# Designing a Minibinder Against an IS200-Like Transposase Domain

The target is a bacterial transposase IS200-like domain-containing protein. Transposases of this family are enzymes that move mobile DNA elements by cutting and rejoining DNA.

Target sequence: MNMPRRTLDSDTYYHVYNRGYNKQTLFYKNHDYERFLNKLIDLKPAYKSLSIKCFCVLPNHFHLLLIDIASENHPGMTISKFMNRLQVAYARYFSERYGSKLNPGLKSPVFEGRFKAKEVLDEAYLSQLVNYIEGNAVKHEIVSDIKHWPYTSWEPGKTFSLEKDFFADFD

The site combines two surfaces. One is helical, running from A124 to H140, with Y125 and Y132 as its large aromatic side chains and K139 adding positive charge near one end. The other is a set of strands carrying H15, Y17, R19, H61, H63, K116 and K118. D122, in a loop, adds a negative charge. A binder here must cover aromatic rings while also answering charged and polar groups.

The starting binder is a 68-residue protein with three helices.

Starting binder sequence: DEEDFDPETRLYLRFLRRVFPHNPALARKYAEIYKNLSPEERERARENLRALLEIAREFGGEDDEELR

Predicted complex (target, then binder):
Amino acid sequence: MNMPRRTLDSDTYYHVYNRGYNKQTLFYKNHDYERFLNKLIDLKPAYKSLSIKCFCVLPNHFHLLLIDIASENHPGMTISKFMNRLQVAYARYFSERYGSKLNPGLKSPVFEGRFKAKEVLDEAYLSQLVNYIEGNAVKHEIVSDIKHWPYTSWEPGKTFSLEKDFFADFD
Amino acid sequence: DEEDFDPETRLYLRFLRRVFPHNPALARKYAEIYKNLSPEERERARENLRALLEIAREFGGEDDEELR
């Protein structure tokens, strides 16, 4: 069943996240994280107005902070299209790699429904949200020190900046 | 210290520690900011913190702590 994509406003920050269907693990091995992040990188050139402000990819969920910086007014479909392509691609990879082990003889969703997207209109909240996202692997006790989690936008010695665009080599 | 905070700010800090259990210094910095906010700004800060707490609960936040 094909549902219409959500319109997510340009020039608005969105906290975008999802998790595995029924709380399943999405990323078992380093290659799984790399596949997800490499697809994100590969898609970026097709979505040049999209800026990825921060992210963290965790065993059973991910968080992104996104904004579609429009140089001209256009329908707010960029974030929805980007996220749909990213999730479809990863779901296919995941199902091919793990599908028979998790649900033998039955195909089930990879993600828990459609991605969530929450508007971020408050600059103070934005700052708190970035620290929450980038500290998430430590918060969940996956690692004891933030520098030991490679699947995050956090970098040593850098302060978050609203002007930063991760993967900016596509701009 | 916490004894320098009014009761409302101390409550806010308690919930900040749930969001940032691994970084007590960061939680204290946010409480210091909250202490100096107007009543309207404090209300927005509480709404923001509630949003973060809700998200944290979704992803394995096993929070048995009491709600106020």

Its helix 3 supplies most of the interface. The binder's L52 packs on the target's Y125, Q128, L129 and Y132, I55 on H15 and Y132, and F59 on Y17, R19, H61 and H63, while N48 hydrogen-bonds to D122. From helix 2, Y30 packs on Q128 and hydrogen-bonds to N131. The loop between helices 1 and 2 places F20 against N131 and Y132.

Structures and outcomes alike are computed: a structure prediction model's confidence in the interface stands in for the effect of each sequence change, and nothing here was measured. Each trial is compared with the reference, the best design so far, and only edits predicted to improve on it are carried forward. The headings name the edits, so a reader can pause at each one and guess.

## Trial 1: Y30R + I55A

Against the reference, Y30R + I55A likely loses on binding, by a wide margin. In the reference, Y30 packs on the target's Q128 and hydrogen-bonds to N131, while I55 packs on H15 and Y132. With both changed, the model finds no placement it trusts, so there are no new contacts to read. Alanine is much smaller than isoleucine and probably fills less of the space beside Y132, but the two edits came together and neither can be blamed alone. The reference stays.

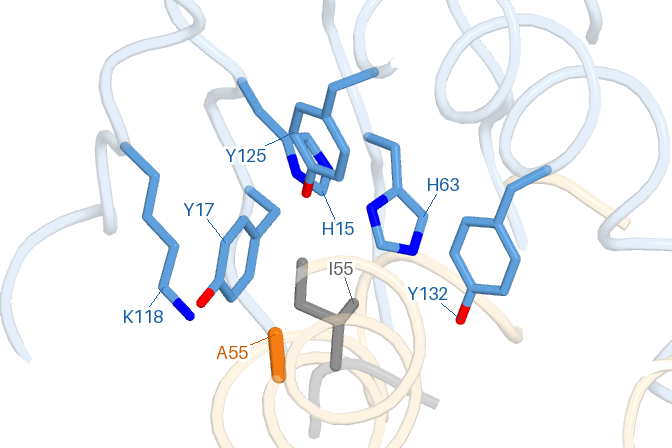
I55A laid onto the earlier design's pose, with the old side chain gray, the new one orange and the target's H15, Y17, H63, K118, Y125 and Y132 blue. These views use one predicted model apiece and draw its polar contacts as dashes; the text goes by what most predictions agree on, which may be fewer bonds.

## Trial 2: Y30R + R44L

The predicted affinity of the Y30R + R44L variant, set against the reference, comes out far behind. Y30 again gives up an aromatic ring that lies on Q128 and bonds to N131. R44, in helix 3, makes only slight contact with the target's D122, and leucine removes its positive charge. Again no reliable pose emerges. Losing the tyrosine ring is a plausible cause, since Y30R is common to both trials so far, but it has never been tested alone. The reference is unchanged.

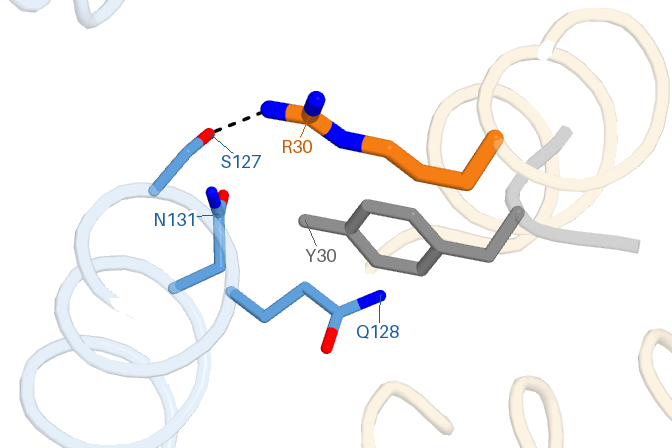
Y30R in helix 2, with the target's S127, Q128 and N131.

## Trial 3: V19W + N48L

The effect of V19W + N48L on binding is predicted to be detrimental. W19, at the end of helix 1, keeps the valine's packing on the target's Y132 and adds K139. L48 still packs on Y125 and now on D122, but the hydrogen bond from N48 to D122 is gone. Elsewhere, Y30 loses its hydrogen bond to N131 and F20 its packing on Y132, while P21 gains V138 and H22 gains N131 and I146. Leucine's side chain cannot hydrogen-bond to a charged aspartate, which may explain part of the loss, though the tryptophan could share in it. Neither edit is kept.

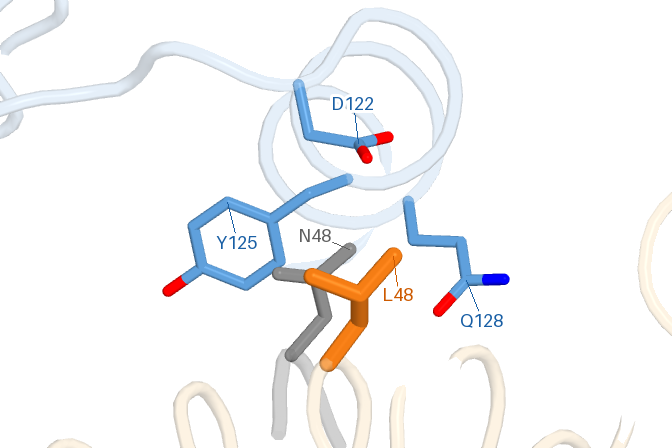
N48L in helix 3, with the target's D122, Y125 and Q128.

## Trial 4: I55E

With I55E applied, binding to the target is presumably reduced. This edit stands alone. I55 packs on the target's H15 and Y132, and with glutamate in its place the model no longer offers a trustworthy pose. The likely reason is that a charged side chain is poorly suited to a spot where a greasy one rests against an aromatic ring. The isoleucine stays.

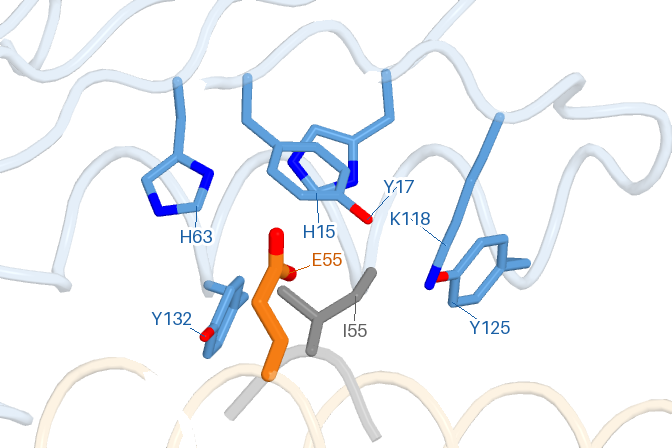
I55E in helix 3, with the target's H15, Y17, H63, K118, Y125 and Y132.

## Trial 5: I55V

I55V leaves the binder, by prediction, about as good as the reference. V55 packs on the target's H15, Y17 and K118, where I55 packs on H15 and Y132. The neighboring E54 also gains a salt bridge with K118. Valine is slightly smaller but just as hydrophobic, which probably explains why the position tolerates it. With no predicted gain, the edit is not carried forward.

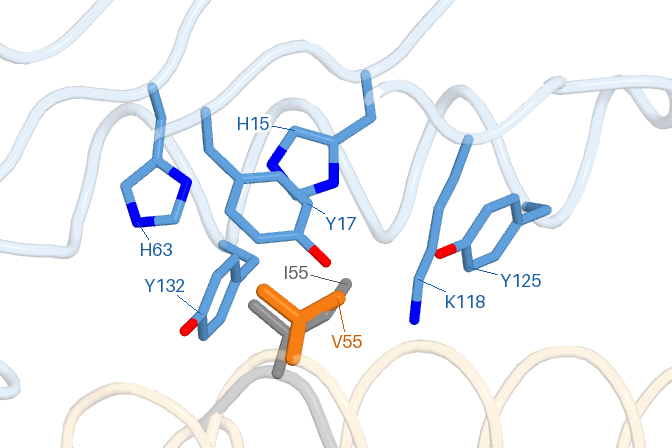
I55V in helix 3, with the target's H15, Y17, H63, K118, Y125 and Y132.

## Trial 6: R18K + A56V

Against the reference, R18K + A56V likely wins on binding. In helix 3, A56 packs on the target's Y132; V56 keeps that contact and adds K139. In helix 1, residue 18 just grazes K139 both before and after, and its positive charge is unchanged. The larger hydrophobic side chain at 56 is the more visible change, so it may account for the gain, but the edits were not separated. Both are carried forward, and the reference now has K18 and V56.

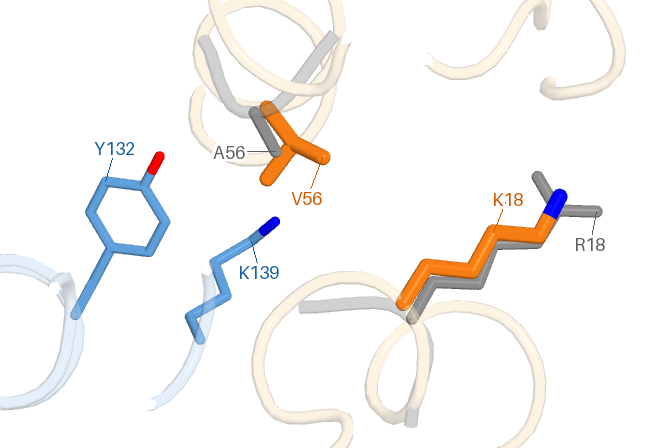
R18K and A56V, with the target's Y132 and K139.

## Trial 7: Y12W + N48D

The predicted affinity of the Y12W + N48D variant, set against the new reference, comes out far behind. Y12, in helix 1, touches the target's Q128 only lightly, whereas N48 hydrogen-bonds to D122 and packs on Y125. No dependable pose survives the pair of edits. Aspartate at 48 would put a second negative charge near D122, and that repulsion is a likely contributor, although Y12W may matter too. The reference stays.

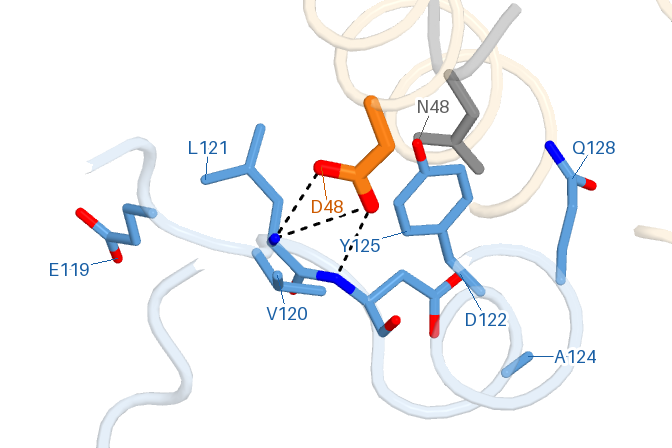
N48D in helix 3, with the target's E119, V120, L121, D122, A124, Y125 and Q128.

## Trial 8: L16N

The effect of L16N on binding is predicted to be neutral. L16, in helix 1, lies at the margin of the interface, in slight contact with the target's Q128, and N16 does the same. Swapping a hydrophobic side chain for a polar one probably costs little where so little is buried against the target. The edit is not adopted.

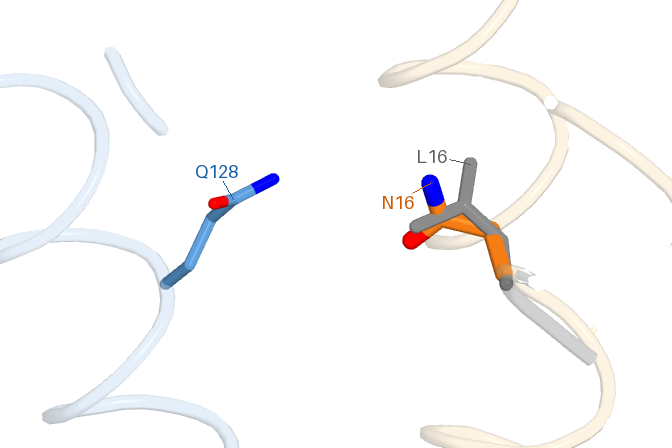
L16N in helix 1, with the target's Q128.

## Trial 9: N23V

With N23V applied, binding to the target is presumably reduced. N23 sits in the loop before helix 2 and brushes the target's F160; V23 has no lasting contact. Two hydrogen bonds appear elsewhere, from Y12 to Q128 and from Y30 to S127, yet the prediction still falls. So small a lost contact does not clearly explain the result. The asparagine remains.

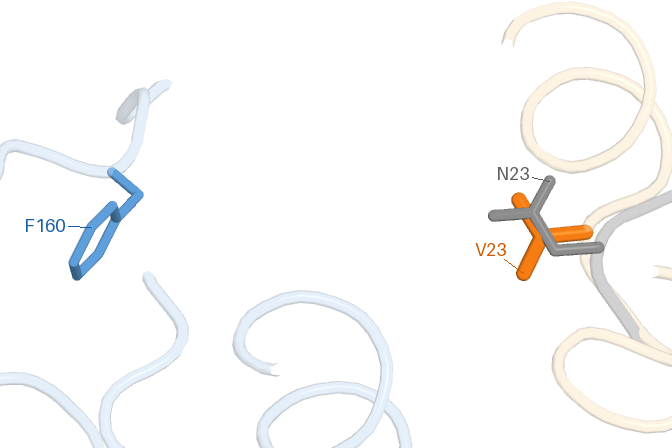
N23V in the loop before helix 2, with the target's F160.

## Trial 10: N48L + V56W

N48L + V56W leaves the binder a much weaker one, by prediction. In the reference, N48 hydrogen-bonds to the target's D122 and packs on Y125, while V56 packs on Y132 and K139. With both replaced, the model reaches no convincing pose. Tryptophan is far bulkier than valine and may not fit at 56, and leucine gives up the polar link to D122, but the trial cannot apportion the loss. Neither edit is kept.

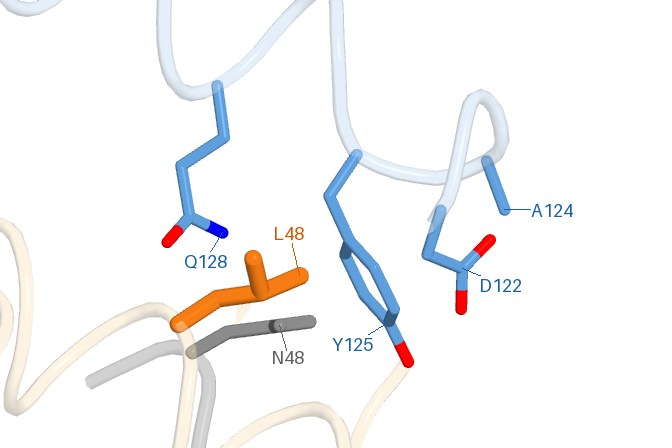
N48L in helix 3, with the target's D122, A124, Y125 and Q128.

## Trial 11: L52S

Against the reference, L52S likely loses on binding, and heavily. L52 lies in the middle of helix 3's contact surface, packing on the target's Y125, Q128 and L129. With serine there, no credible pose remains. Serine is small and polar, so it probably cannot replace the hydrophobic contact that leucine makes with these residues. Because the edit is alone, the predicted loss belongs to it. The leucine stays.

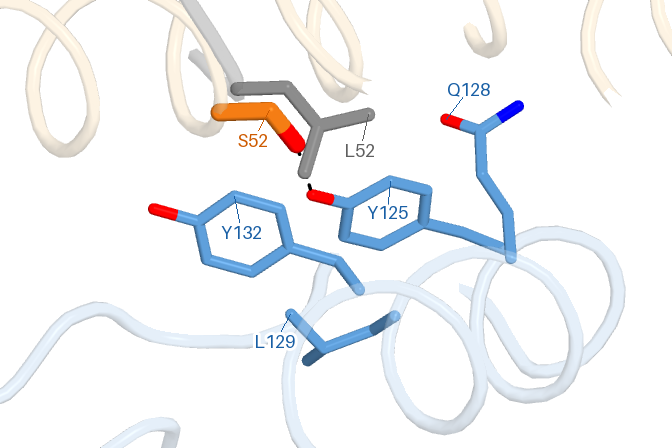
L52S in helix 3, with the target's Y125, Q128, L129 and Y132.

## Trial 12: F20Y

The predicted affinity of the F20Y variant, set against the reference, comes out ahead. F20, in the loop after helix 1, packs on the target's N131 and Y132. Y20 keeps both contacts and adds a hydrogen bond to the backbone of Q128. Tyrosine is in effect phenylalanine with a hydroxyl group, so the ring's packing is retained while a polar contact is gained, the likely source of the improvement. Y20 joins the reference.

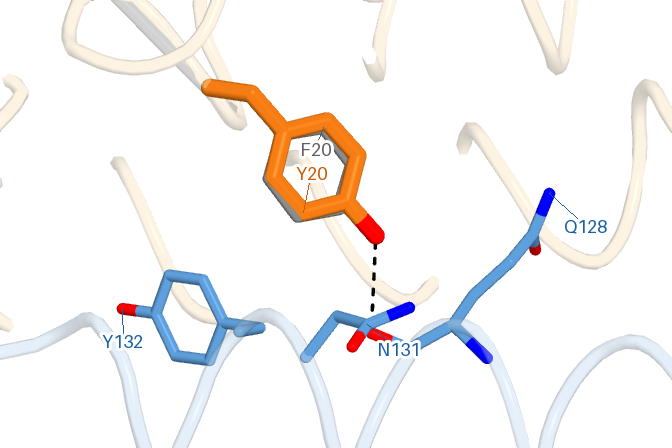
F20Y in the loop after helix 1, with the target's Q128, N131 and Y132.

## Trial 13: N23D + E32R

The effect of N23D + E32R on binding is predicted to be neutral. Neither residue 23 nor residue 32, in helix 2, has a steady contact with the target before or after. R44, which was not edited, gains a salt bridge with D122, but this brings no predicted advantage. Changes of charge at positions away from the contact surface probably have little to act on. The reference is unchanged.

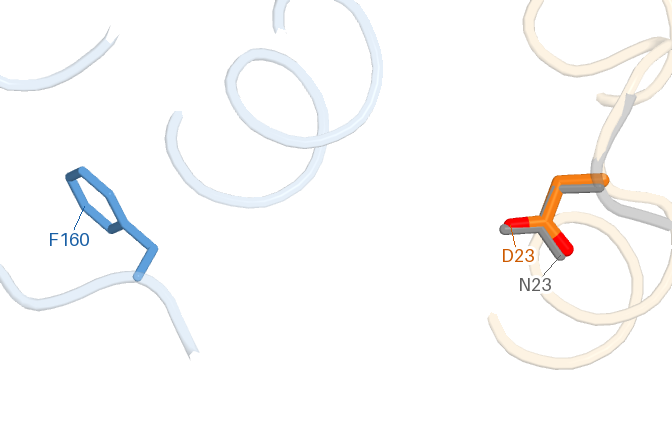
N23D in the loop before helix 2, with the target's F160.

## Trial 14: N23T + L26M

With N23T + L26M applied, binding to the target is presumably much reduced. L26, in helix 2, packs on the target's N131, and M26 does too; residue 23 has no steady contact either way. H22 even gains packing and a hydrogen bond with E141, and Y30 a hydrogen bond to the backbone of S127. The contacts do not explain the drop, and the two edits cannot be told apart. Neither is kept.

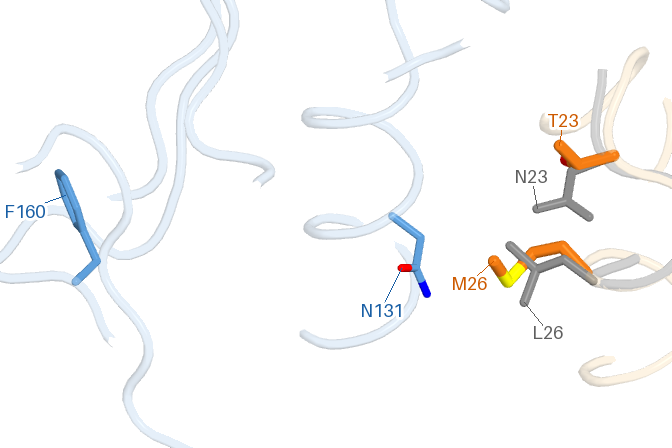
N23T and L26M, with the target's N131 and F160.

## Trial 15: L67F

L67F leaves the binder a stronger one, by prediction. Residue 67 is in the loop at the binder's far end and has no steady contact with the target as leucine or as phenylalanine. Nothing at the interface accounts for the gain, so it offers no lesson about the target's chemistry. The edit is carried forward all the same.

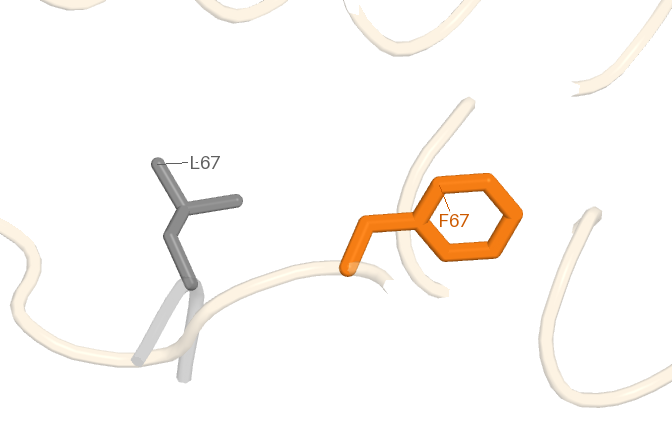
L67F near the end of the chain, with the old binder laid onto the new pose and no target residue close enough to draw.

## Trial 16: K18D + L26Y

Against the reference, K18D + L26Y likely loses on binding, by a wide margin. D18 still only skims the target's K139, and Y26 still packs on N131. H22 gains a hydrogen bond to E141, and Y30 gains hydrogen bonds to the side chain and backbone of S127. In helix 3, however, A51 loses Y125, and L52 loses Q128 and L129. That lost packing is the likeliest reason, though which edit causes it is unknown. The reference stands.

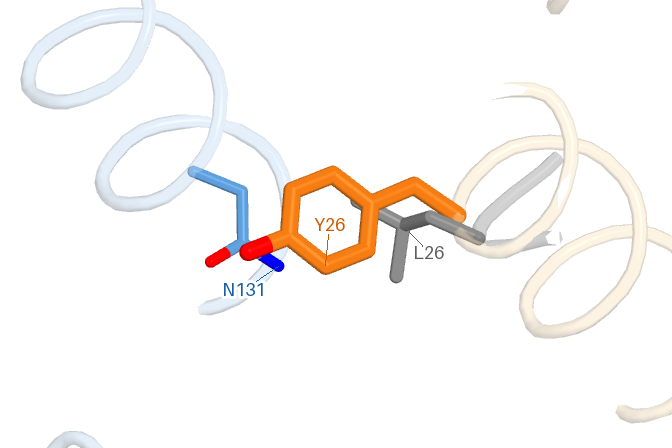
L26Y in helix 2, with the target's N131.

## The Final Design

The best design overall is the one reached with L67F. It carries R18K, F20Y, A56V and L67F, and is predicted to be far better than the start.

Final binder sequence: DEEDFDPETRLYLRFLRKVYPHNPALARKYAEIYKNLSPEERERARENLRALLEIVREFGGEDDEEFR

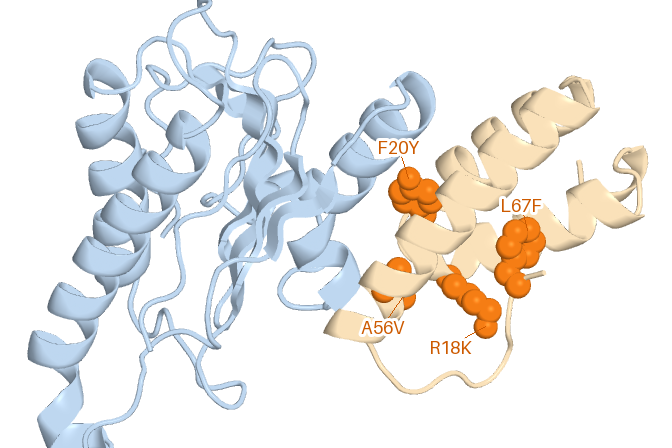
The whole final complex, with the target pale blue, the binder pale orange and the side chains that differ from the start shown as orange spheres.

## What This Target Wants From a Binder

The predictions favor a hydrophobic ridge along helix 3, set against the target's Y125 and Y132. Position 52 needs a leucine-like side chain; serine alone is predicted to be ruinous. Position 55 accepts isoleucine or valine but not glutamate. At 56, valine came with a gain and tryptophan with a large loss, each beside another edit, so a mid-sized hydrophobic residue is the cautious choice.

Around this ridge, polar groups need partners. Asparagine at 48 suits D122 and Y125, and every trial that replaced it fared worse, though never alone. At 20, tyrosine is favored over phenylalanine, pairing ring contact with a hydrogen bond. Tyrosine at 30 looks worth keeping, since both trials with arginine there failed badly, again with companions. Leucine at 26 is also best left alone, with the same doubt.

E58 and F59 were never varied, but in the final model E58 pairs with K116 and Y17, and F59 covers Y17, R19, H61 and H63, which argues for keeping an acid and an aromatic there.

What to avoid is charge or lost bulk in the hydrophobic ridge, and added negative charge near D122. Position 16 appears tolerant. Position 23 is less predictable, since valine alone is predicted to hurt there, and the benefit of phenylalanine at 67 remains unexplained.